The target is a Rieske domain-containing protein from Pseudomonadota.

Target sequence: MYPKNAWYVACTPDELQDKPLGRQICGEHMVFYRAHEGRVAAVENFCPHRGAPLSLGYVENGNLVCGYHGLVMGCDGKTVEMPGQRVRGFPCNKTFAAVERYGFIWVWPATRPWPTRR

Starting minibinder sequence: MRAFGYQIPDDASDEEIRAHVLAALDLARAQVPDPDEPVLLLFMAEDRELRRRVRRLFREEAARRGIRAREAPADPDDDDDPDGGLLFRATFRP

Modelled complex:
């Protein structure tokens, strides 16, 4: 069993272009995508509406859109929009720290123990 | 390719840094059954002085364990990069 408090390679930058990419790392189901300005984002690969994999959706305006009912999620894991519904009732998805370094996209599967600078 | 990394706290002591280095080397050895297969070891450390301490301590522990490791070439901009780090390519071949 790999420890979750570590950086792991999730994919290469070439694998992460316009579409979301699903991965399972350390037992966590993650979706990676390019958010605003191409910054790598990683959240739990599970739509809080009905559980569809967010990796089957698409990216629009830097946000992740569920392909099932159009739930829109920001890179902080919060629901930004749900067509026809109020967003205040949706739980916040787990987020994962992700960085693009040395020709790889790296992810931290646990809750990050350091403060977020950006 | 097998790759692992650790985040080094900004206020880490040398003892804490060494503990992270040892954990990384132990994990890499446990997860690489073929000693000819290289492992990438990443240490994220934002501060330049912290990175210098990590490099020194990693080299000490790798040498003590007989682990051959080569540091990846530094990006010219890495010294001031808030997402800065060090990458080592290590093999466990005796």
């Amino acid at each position: 069993m790999y420890p979750k408090n570590a950086w792991y390679v999730a994919c290469t930058p070439d694998e992460l272009q316009d579409k979301p990419l699903g991965r399972q790392i350390c037992g966590e189901h993650m979706v990676f995508y390019r958010a605003h300005e191409g910054r790598v984002a990683a959240v739990e690969n599970f739509c809080p509406h009905r559980g569809a994999p967010l990796s089957l959706g698409y990216v629009e305006n830097g946000n992740l859109v569920c392909g099932y009912h159009g739930l829109v999620m920001g890179c902080d894991g919060k629901t930004v929009e749900m067509p026809g519904q109020r967003v205040r009732g949706f739980p916040c998805n787990k987020t994962f720290a992700a960085v693009e370094r040395y020709g790889f996209i790296w992810v931290w599967p646990a809750t990050r123990p350091w403060p977020t600078r950006r | 390719m097998r790759a692992f990394g650790y985040q080094i706290p900004d206020d880490a002591s040398d003892e804490e840094i060494r503990a992270h280095v040892l954990a990384a080397l132990d994990l890499a050895r446990a997860q690489v059954p073929d000693p000819d297969e290289p492992v990438l070891l990443l240490f994220m450390a934002e501060d330049r002085e912290l990175r210098r301490r990590v490099r020194r301590l990693f080299r000490e522990e790798a040498a003590r364990r007989g682990i051959r490791a080569r540091e990846a070439p530094a990006d010219p901009d890495d010294d001031d990069d808030p997402d800065g780090g060090l990458l080592f390519r290590a093999t466990f071949r005796p």

All structures and outcomes described here are computational predictions, not measurements.

## Design 1: Ala3 to Leu

There is reason to expect that changing binder Ala3 to Leu makes binding much weaker. In the starting design, which serves as the first reference, this first-strand alanine rests against target Trp106. With leucine, the binder cannot be placed reliably on the target, which suggests that the site has room for a methyl group but not for a larger, branched side chain. Ala3 stays.

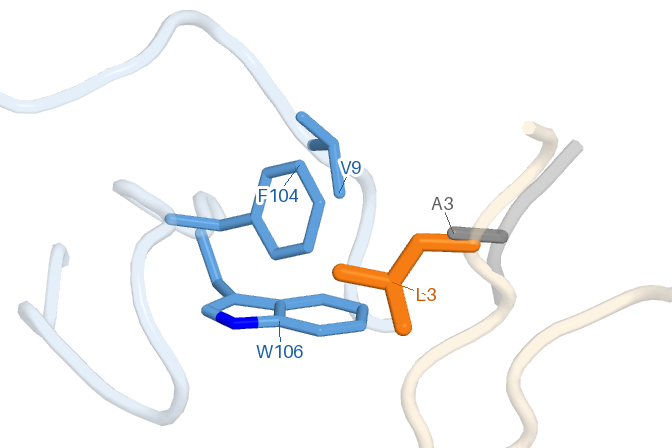
Binder Ala3 (gray) to Leu (orange), overlaid on the reference pose, with target Val9, Phe104 and Trp106 in blue. Here and below, any dashes link polar atoms that lie close in one sampled model; the discussion ignores those that don't recur across predictions.

## Design 2: Tyr6 to Val

With binder Tyr6 changed to Val, the model expects improved binding. The tyrosine, on the first strand, only grazes target Asn5, Ala6, Trp7 and Trp108, and valine keeps just the light contact with the tryptophans. No new contact explains the gain, though valine's preference for β-strands may steady this segment. This design becomes the reference.

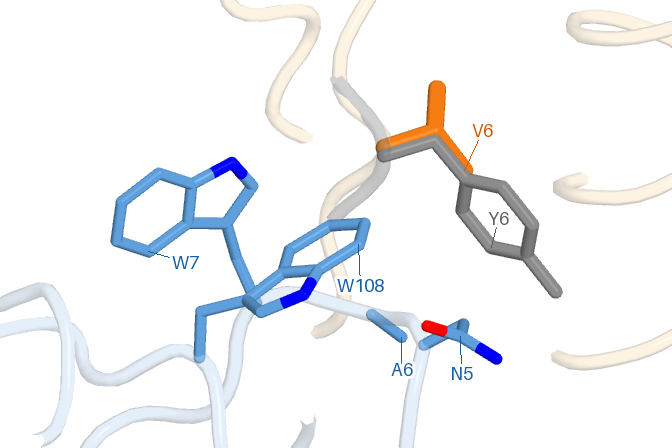
Binder Tyr6 to Val, with target Asn5, Ala6, Trp7 and Trp108.

## Design 3: Phe4 to Tyr

All told, the Phe4 to Tyr variant is predicted to bind about as well as the reference. Binder Phe4 lies against target Tyr8, and tyrosine keeps that contact while also reaching target Tyr2. Either aromatic ring seems to serve, and an added contact need not bring an advantage. Phe4 is retained.

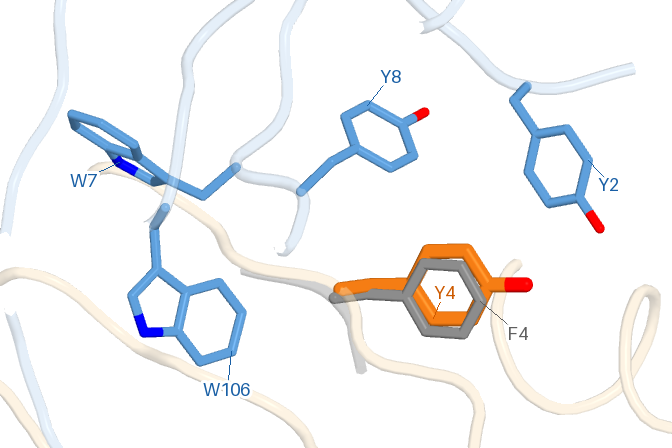
Binder Phe4 to Tyr, with target Tyr2, Trp7, Tyr8 and Trp106.

## Design 4: Leu86 to Phe

The affinity of the Leu86 to Phe variant is estimated to be close to that of the reference. At this position on the binder's fourth strand, both side chains merely brush target Tyr102. The ring apparently finds no further surface to bury, and the edit is not kept.

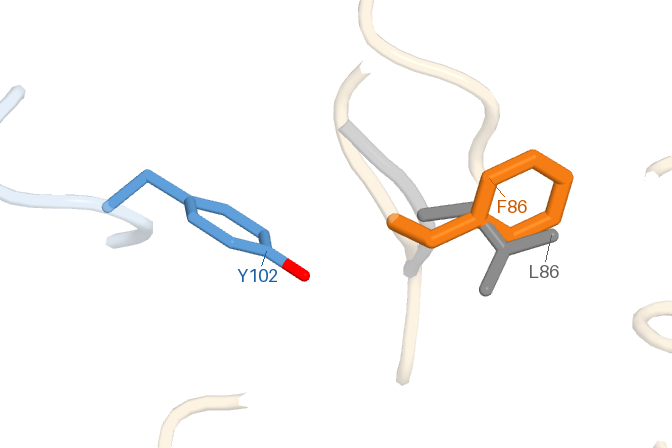
Binder Leu86 to Phe, beside target Tyr102.

## Design 5: Gly5 to Leu

Changing binder Gly5 to Leu can be expected to weaken binding greatly. The glycine backbone forms a hydrogen bond with the backbone of target Trp7, as in paired β-strands, whereas the leucine variant yields no dependable complex. Such a close approach probably leaves little space for a bulky side chain. Gly5 remains.

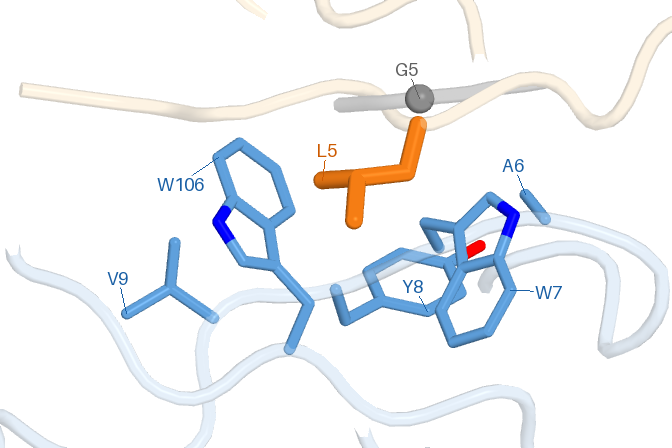
Binder Gly5 to Leu, overlaid on the reference pose, with target Ala6, Trp7, Tyr8, Val9 and Trp106.

## Design 6: Leu27 to Phe

Given the edit Leu27 to Phe, the model expects stronger binding. Leucine, on the binder's first helix, contacts target Pro3, while phenylalanine settles against target Tyr2 instead. Other contacts reorganize around that tyrosine: binder Val6 and Ala23 now pack against it, the backbone of binder Ala24 forms a hydrogen bond to it, and binder Gln31 gives up its packing there.

A plausible reading is that the new ring helps seat target Tyr2 between the binder's helix and strand, so that one edit recruits its neighbors. The design, carrying Val6 and Phe27, becomes the reference.

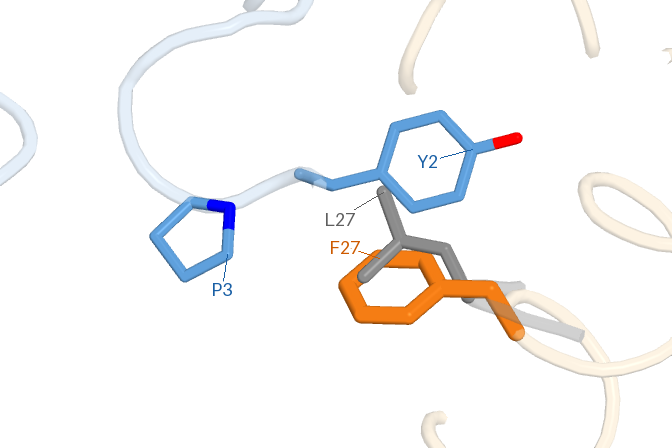
Binder Leu27 to Phe, with target Tyr2 and Pro3.

## Design 7: Gln7 to Pro

Overall, the Gln7 to Pro variant is predicted to bind far more weakly. Binder Gln7 forms a hydrogen bond to target Trp7 and lies along target Trp108 and Trp114. With proline, no convincing bound arrangement emerges. Proline lacks both glutamine's side-chain amide and a backbone NH, and its ring may also distort the first strand. The reference is unchanged.

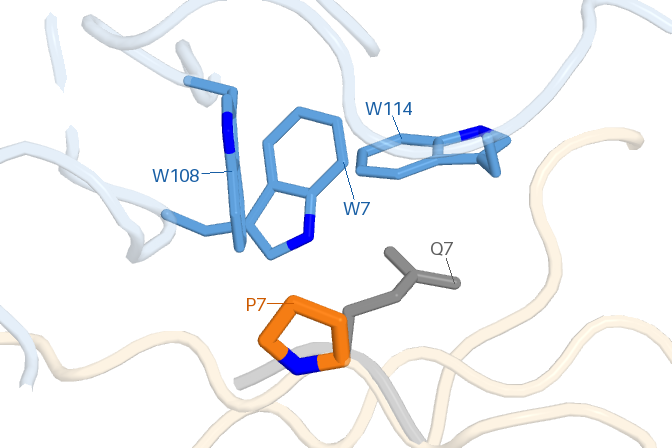
Binder Gln7 to Pro, overlaid on the reference pose, with target Trp7, Trp108 and Trp114.

## Design 8: Pro73 to Ser

The estimated affinity of the Pro73 to Ser variant is lower than that of the reference. Either residue makes only glancing contact with target Tyr102, but with serine the adjacent binder Ala72 loses its packing against that ring. Proline's rigidity probably holds this loop in a useful shape, and Pro73 is kept.

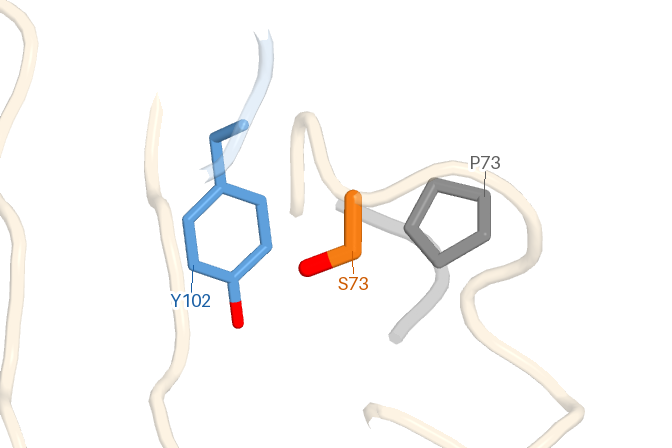
Binder Pro73 to Ser, beside target Tyr102.

## Design 9: Glu46 to Pro

There are grounds to expect that changing binder Glu46 to Pro strengthens binding. Although this loop glutamate forms a salt bridge with target Arg117 in the starting design, it has no consistent target contact in the current reference, and neither does proline. The contacts therefore leave the gain unexplained, though a stiffer loop is one possibility. Pro46 joins Val6 and Phe27 in the new reference.

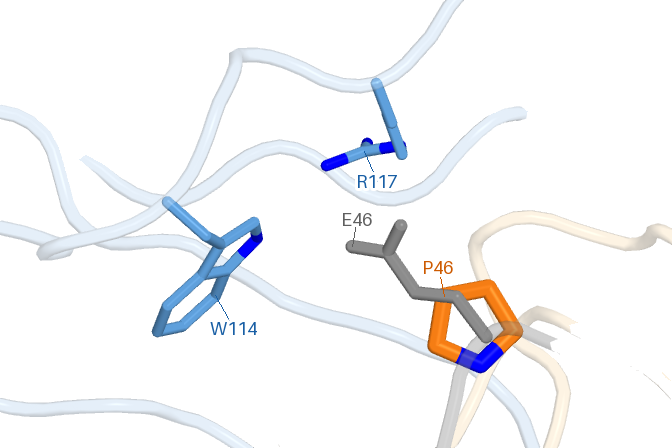
Binder Glu46 to Pro, with target Trp114 and Arg117.

## Design 10: Gln7 to Pro

When Gln7 to Pro is made in the reference that now carries Pro46, the model again expects greatly diminished binding. Glutamine still supplies the hydrogen bond to target Trp7 and the packing against target Trp108 and Trp114, and the proline variant again has no trustworthy placement. The gain in the loop evidently cannot offset this change to the strand, so Gln7 stays.

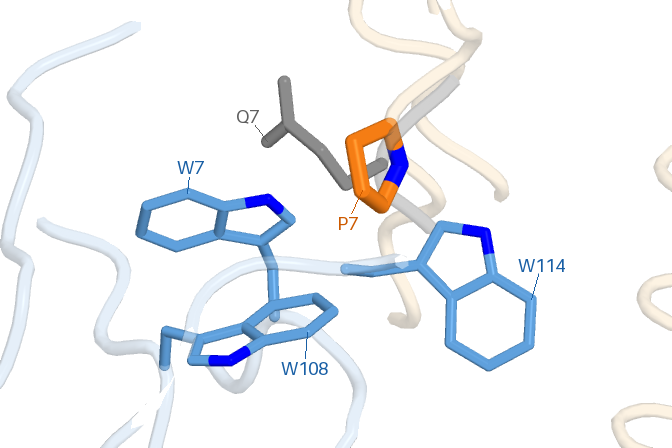
Binder Gln7 to Pro, with target Trp7, Trp108 and Trp114.

## Design 11: Ala74 to Gly

On balance, the Ala74 to Gly variant is predicted to bind more weakly. Both residues only skim target Tyr102, so the contacts do not account for the loss. Glycine allows more backbone freedom and may loosen the binder loop, much as Pro73 to Ser may do next door. The edit is dropped.

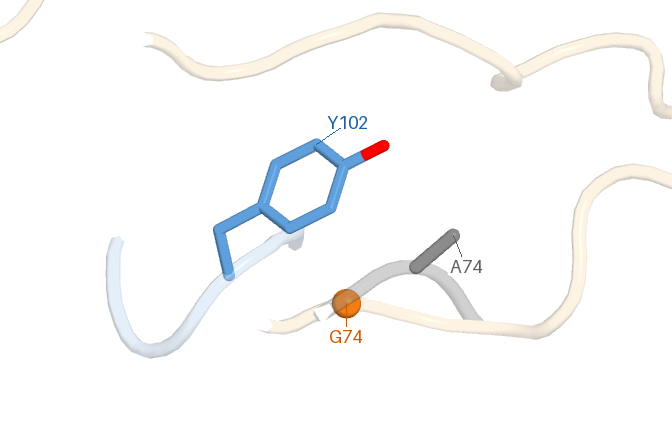
Binder Ala74 to Gly, beside target Tyr102.

## Design 12: Phe27 to Arg

The affinity of the Phe27 to Arg variant is estimated to be far below that of the reference. Arginine contacts target Pro3 rather than Tyr2, as the original leucine does. Binder Phe4 and Val6 lose their packing against target Tyr2, and binder Ala24 loses its backbone hydrogen bond to it, while binder Gln31 packs there once more.

This reversal supports the idea that the aromatic ring organizes the site. Placing a charge among largely nonpolar neighbors may add a further cost. Phe27 is retained.

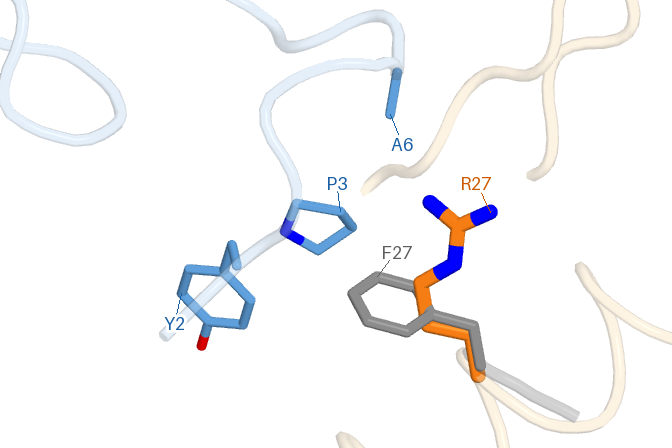
Binder Phe27 to Arg, with target Tyr2, Pro3 and Ala6.

## Design 13: Leu86 to Trp

There is reason to expect that changing binder Leu86 to Trp weakens binding. Despite its size, tryptophan makes only the same marginal contact with target Tyr102 as leucine. The contacts show no cause for the loss, although the large indole may be hard to accommodate on this strand. Leu86 stays.

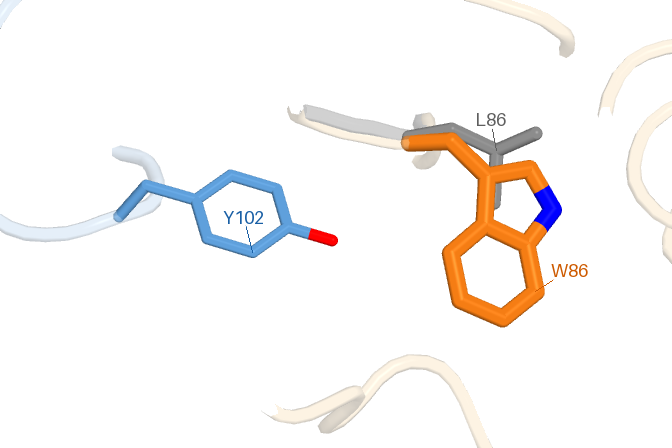
Binder Leu86 to Trp, beside target Tyr102.

## Design 14: Leu86 to Tyr

With binder Leu86 changed to Tyr, the model expects diminished binding. Contact with target Tyr102 is slight before and after. Since phenylalanine is tolerated here, an aromatic ring alone is unlikely to be the problem. Tyrosine and tryptophan are both larger and both carry a polar group, and either feature could be responsible. The reference stands.

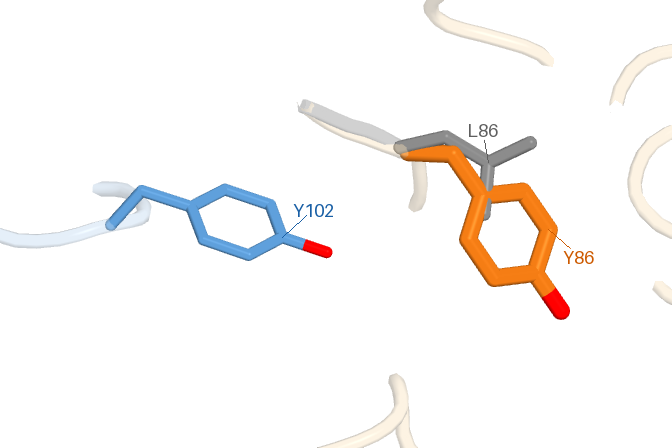
Binder Leu86 to Tyr, beside target Tyr102.

## Design 15: Asp75 to Tyr

All told, the Asp75 to Tyr variant is predicted to bind less strongly. The binder's loop aspartate lightly touches target Arg101, whereas tyrosine has no lasting target contact. Binder Met44 also loses its packing against target Val99, as does binder Ala72 against target Tyr102. Removing a negative charge near the arginine, or adding bulk, may shift this side of the interface. Asp75 is kept.

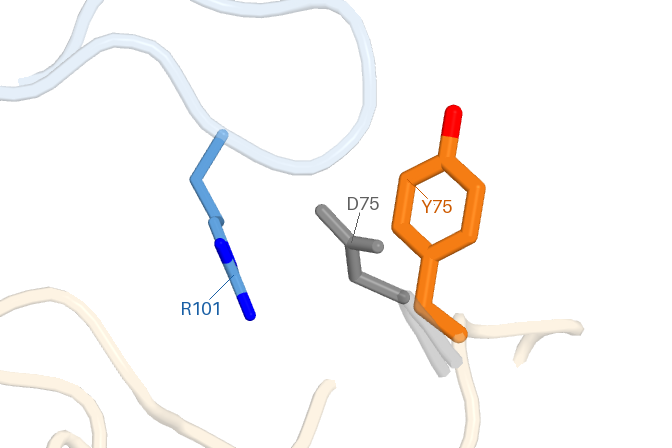
Binder Asp75 to Tyr, beside target Arg101.

## Design 16: Gly84 to Phe

The computed affinity of the Gly84 to Phe variant is much lower than that of the reference. The binder's loop glycine grazes target Arg101, and phenylalanine grazes target Tyr102 instead. Binder Asp78 gains a salt bridge to target Arg101, but binder Leu42, Met44 and Ala72 lose their packing against target Trp7, Val99 and Tyr102, respectively. Glycine may permit a turn or a close fit that phenylalanine cannot, and the salt bridge does not appear to compensate. The edit is discarded.

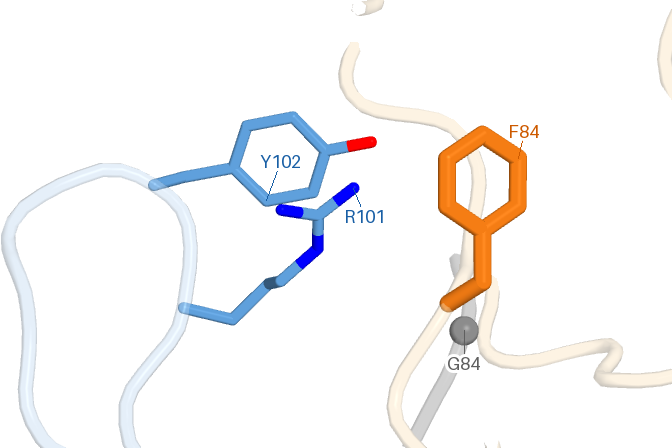
Binder Gly84 to Phe, with target Arg101 and Tyr102.

## What the target wants from a binder

The best design overall is Design 9, which combines Tyr6 to Val, Leu27 to Phe and Glu46 to Pro. It is predicted to bind far better than the starting design, and its interface is modelled with confidence.

Final sequence: MRAFGVQIPDDASDEEIRAHVLAALDFARAQVPDPDEPVLLLFMAPDRELRRRVRRLFREEAARRGIRAREAPADPDDDDDPDGGLLFRATFRP

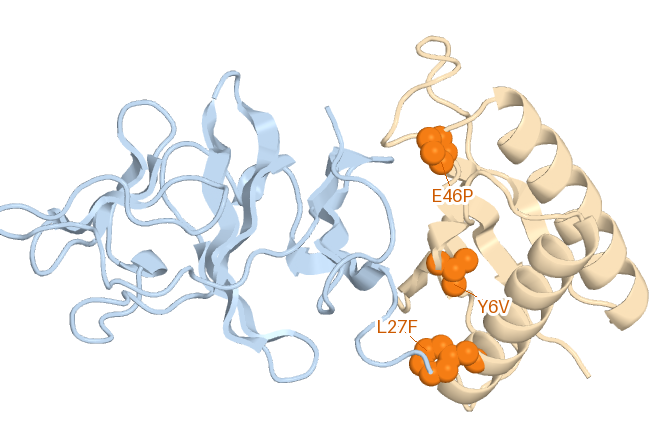
The final complex, with the target in pale blue, the binder in pale orange and the side chains that differ from the start as orange spheres.

The predictions favor a binder whose first strand fits closely against target Trp7 and Trp106. That means small residues at binder positions 3 and 5, an aromatic ring at 4, valine rather than tyrosine at 6, and a hydrogen-bonding glutamine at 7. On the helix, they favor Phe27, which surrounds target Tyr2 together with binder Phe4, Val6, Ala23 and Ala24.

In the modelled complex, the binder's nonpolar Leu40, Leu42, Met44, Ala72 and Leu87 cover target Trp7, Val99, Tyr102, Phe104 and Trp106. Binder Asp81 forms a salt bridge with target Arg101, and backbone hydrogen bonds link binder Asp83 and Gly85 to target Arg101 and Tyr102, respectively. None of these binder positions is tested by an edit. Around them, the predictions favor Pro46, Pro73, Ala74, Asp75 and Gly84 in the binder's loops, probably for shape or charge, and leucine or phenylalanine at position 86.

The predictions argue most strongly against bulk at binder positions 3, 5 and 84, proline at 7 and arginine at 27. They also disfavor more flexible residues at 73 and 74, tyrosine at 75, and tyrosine or tryptophan at 86.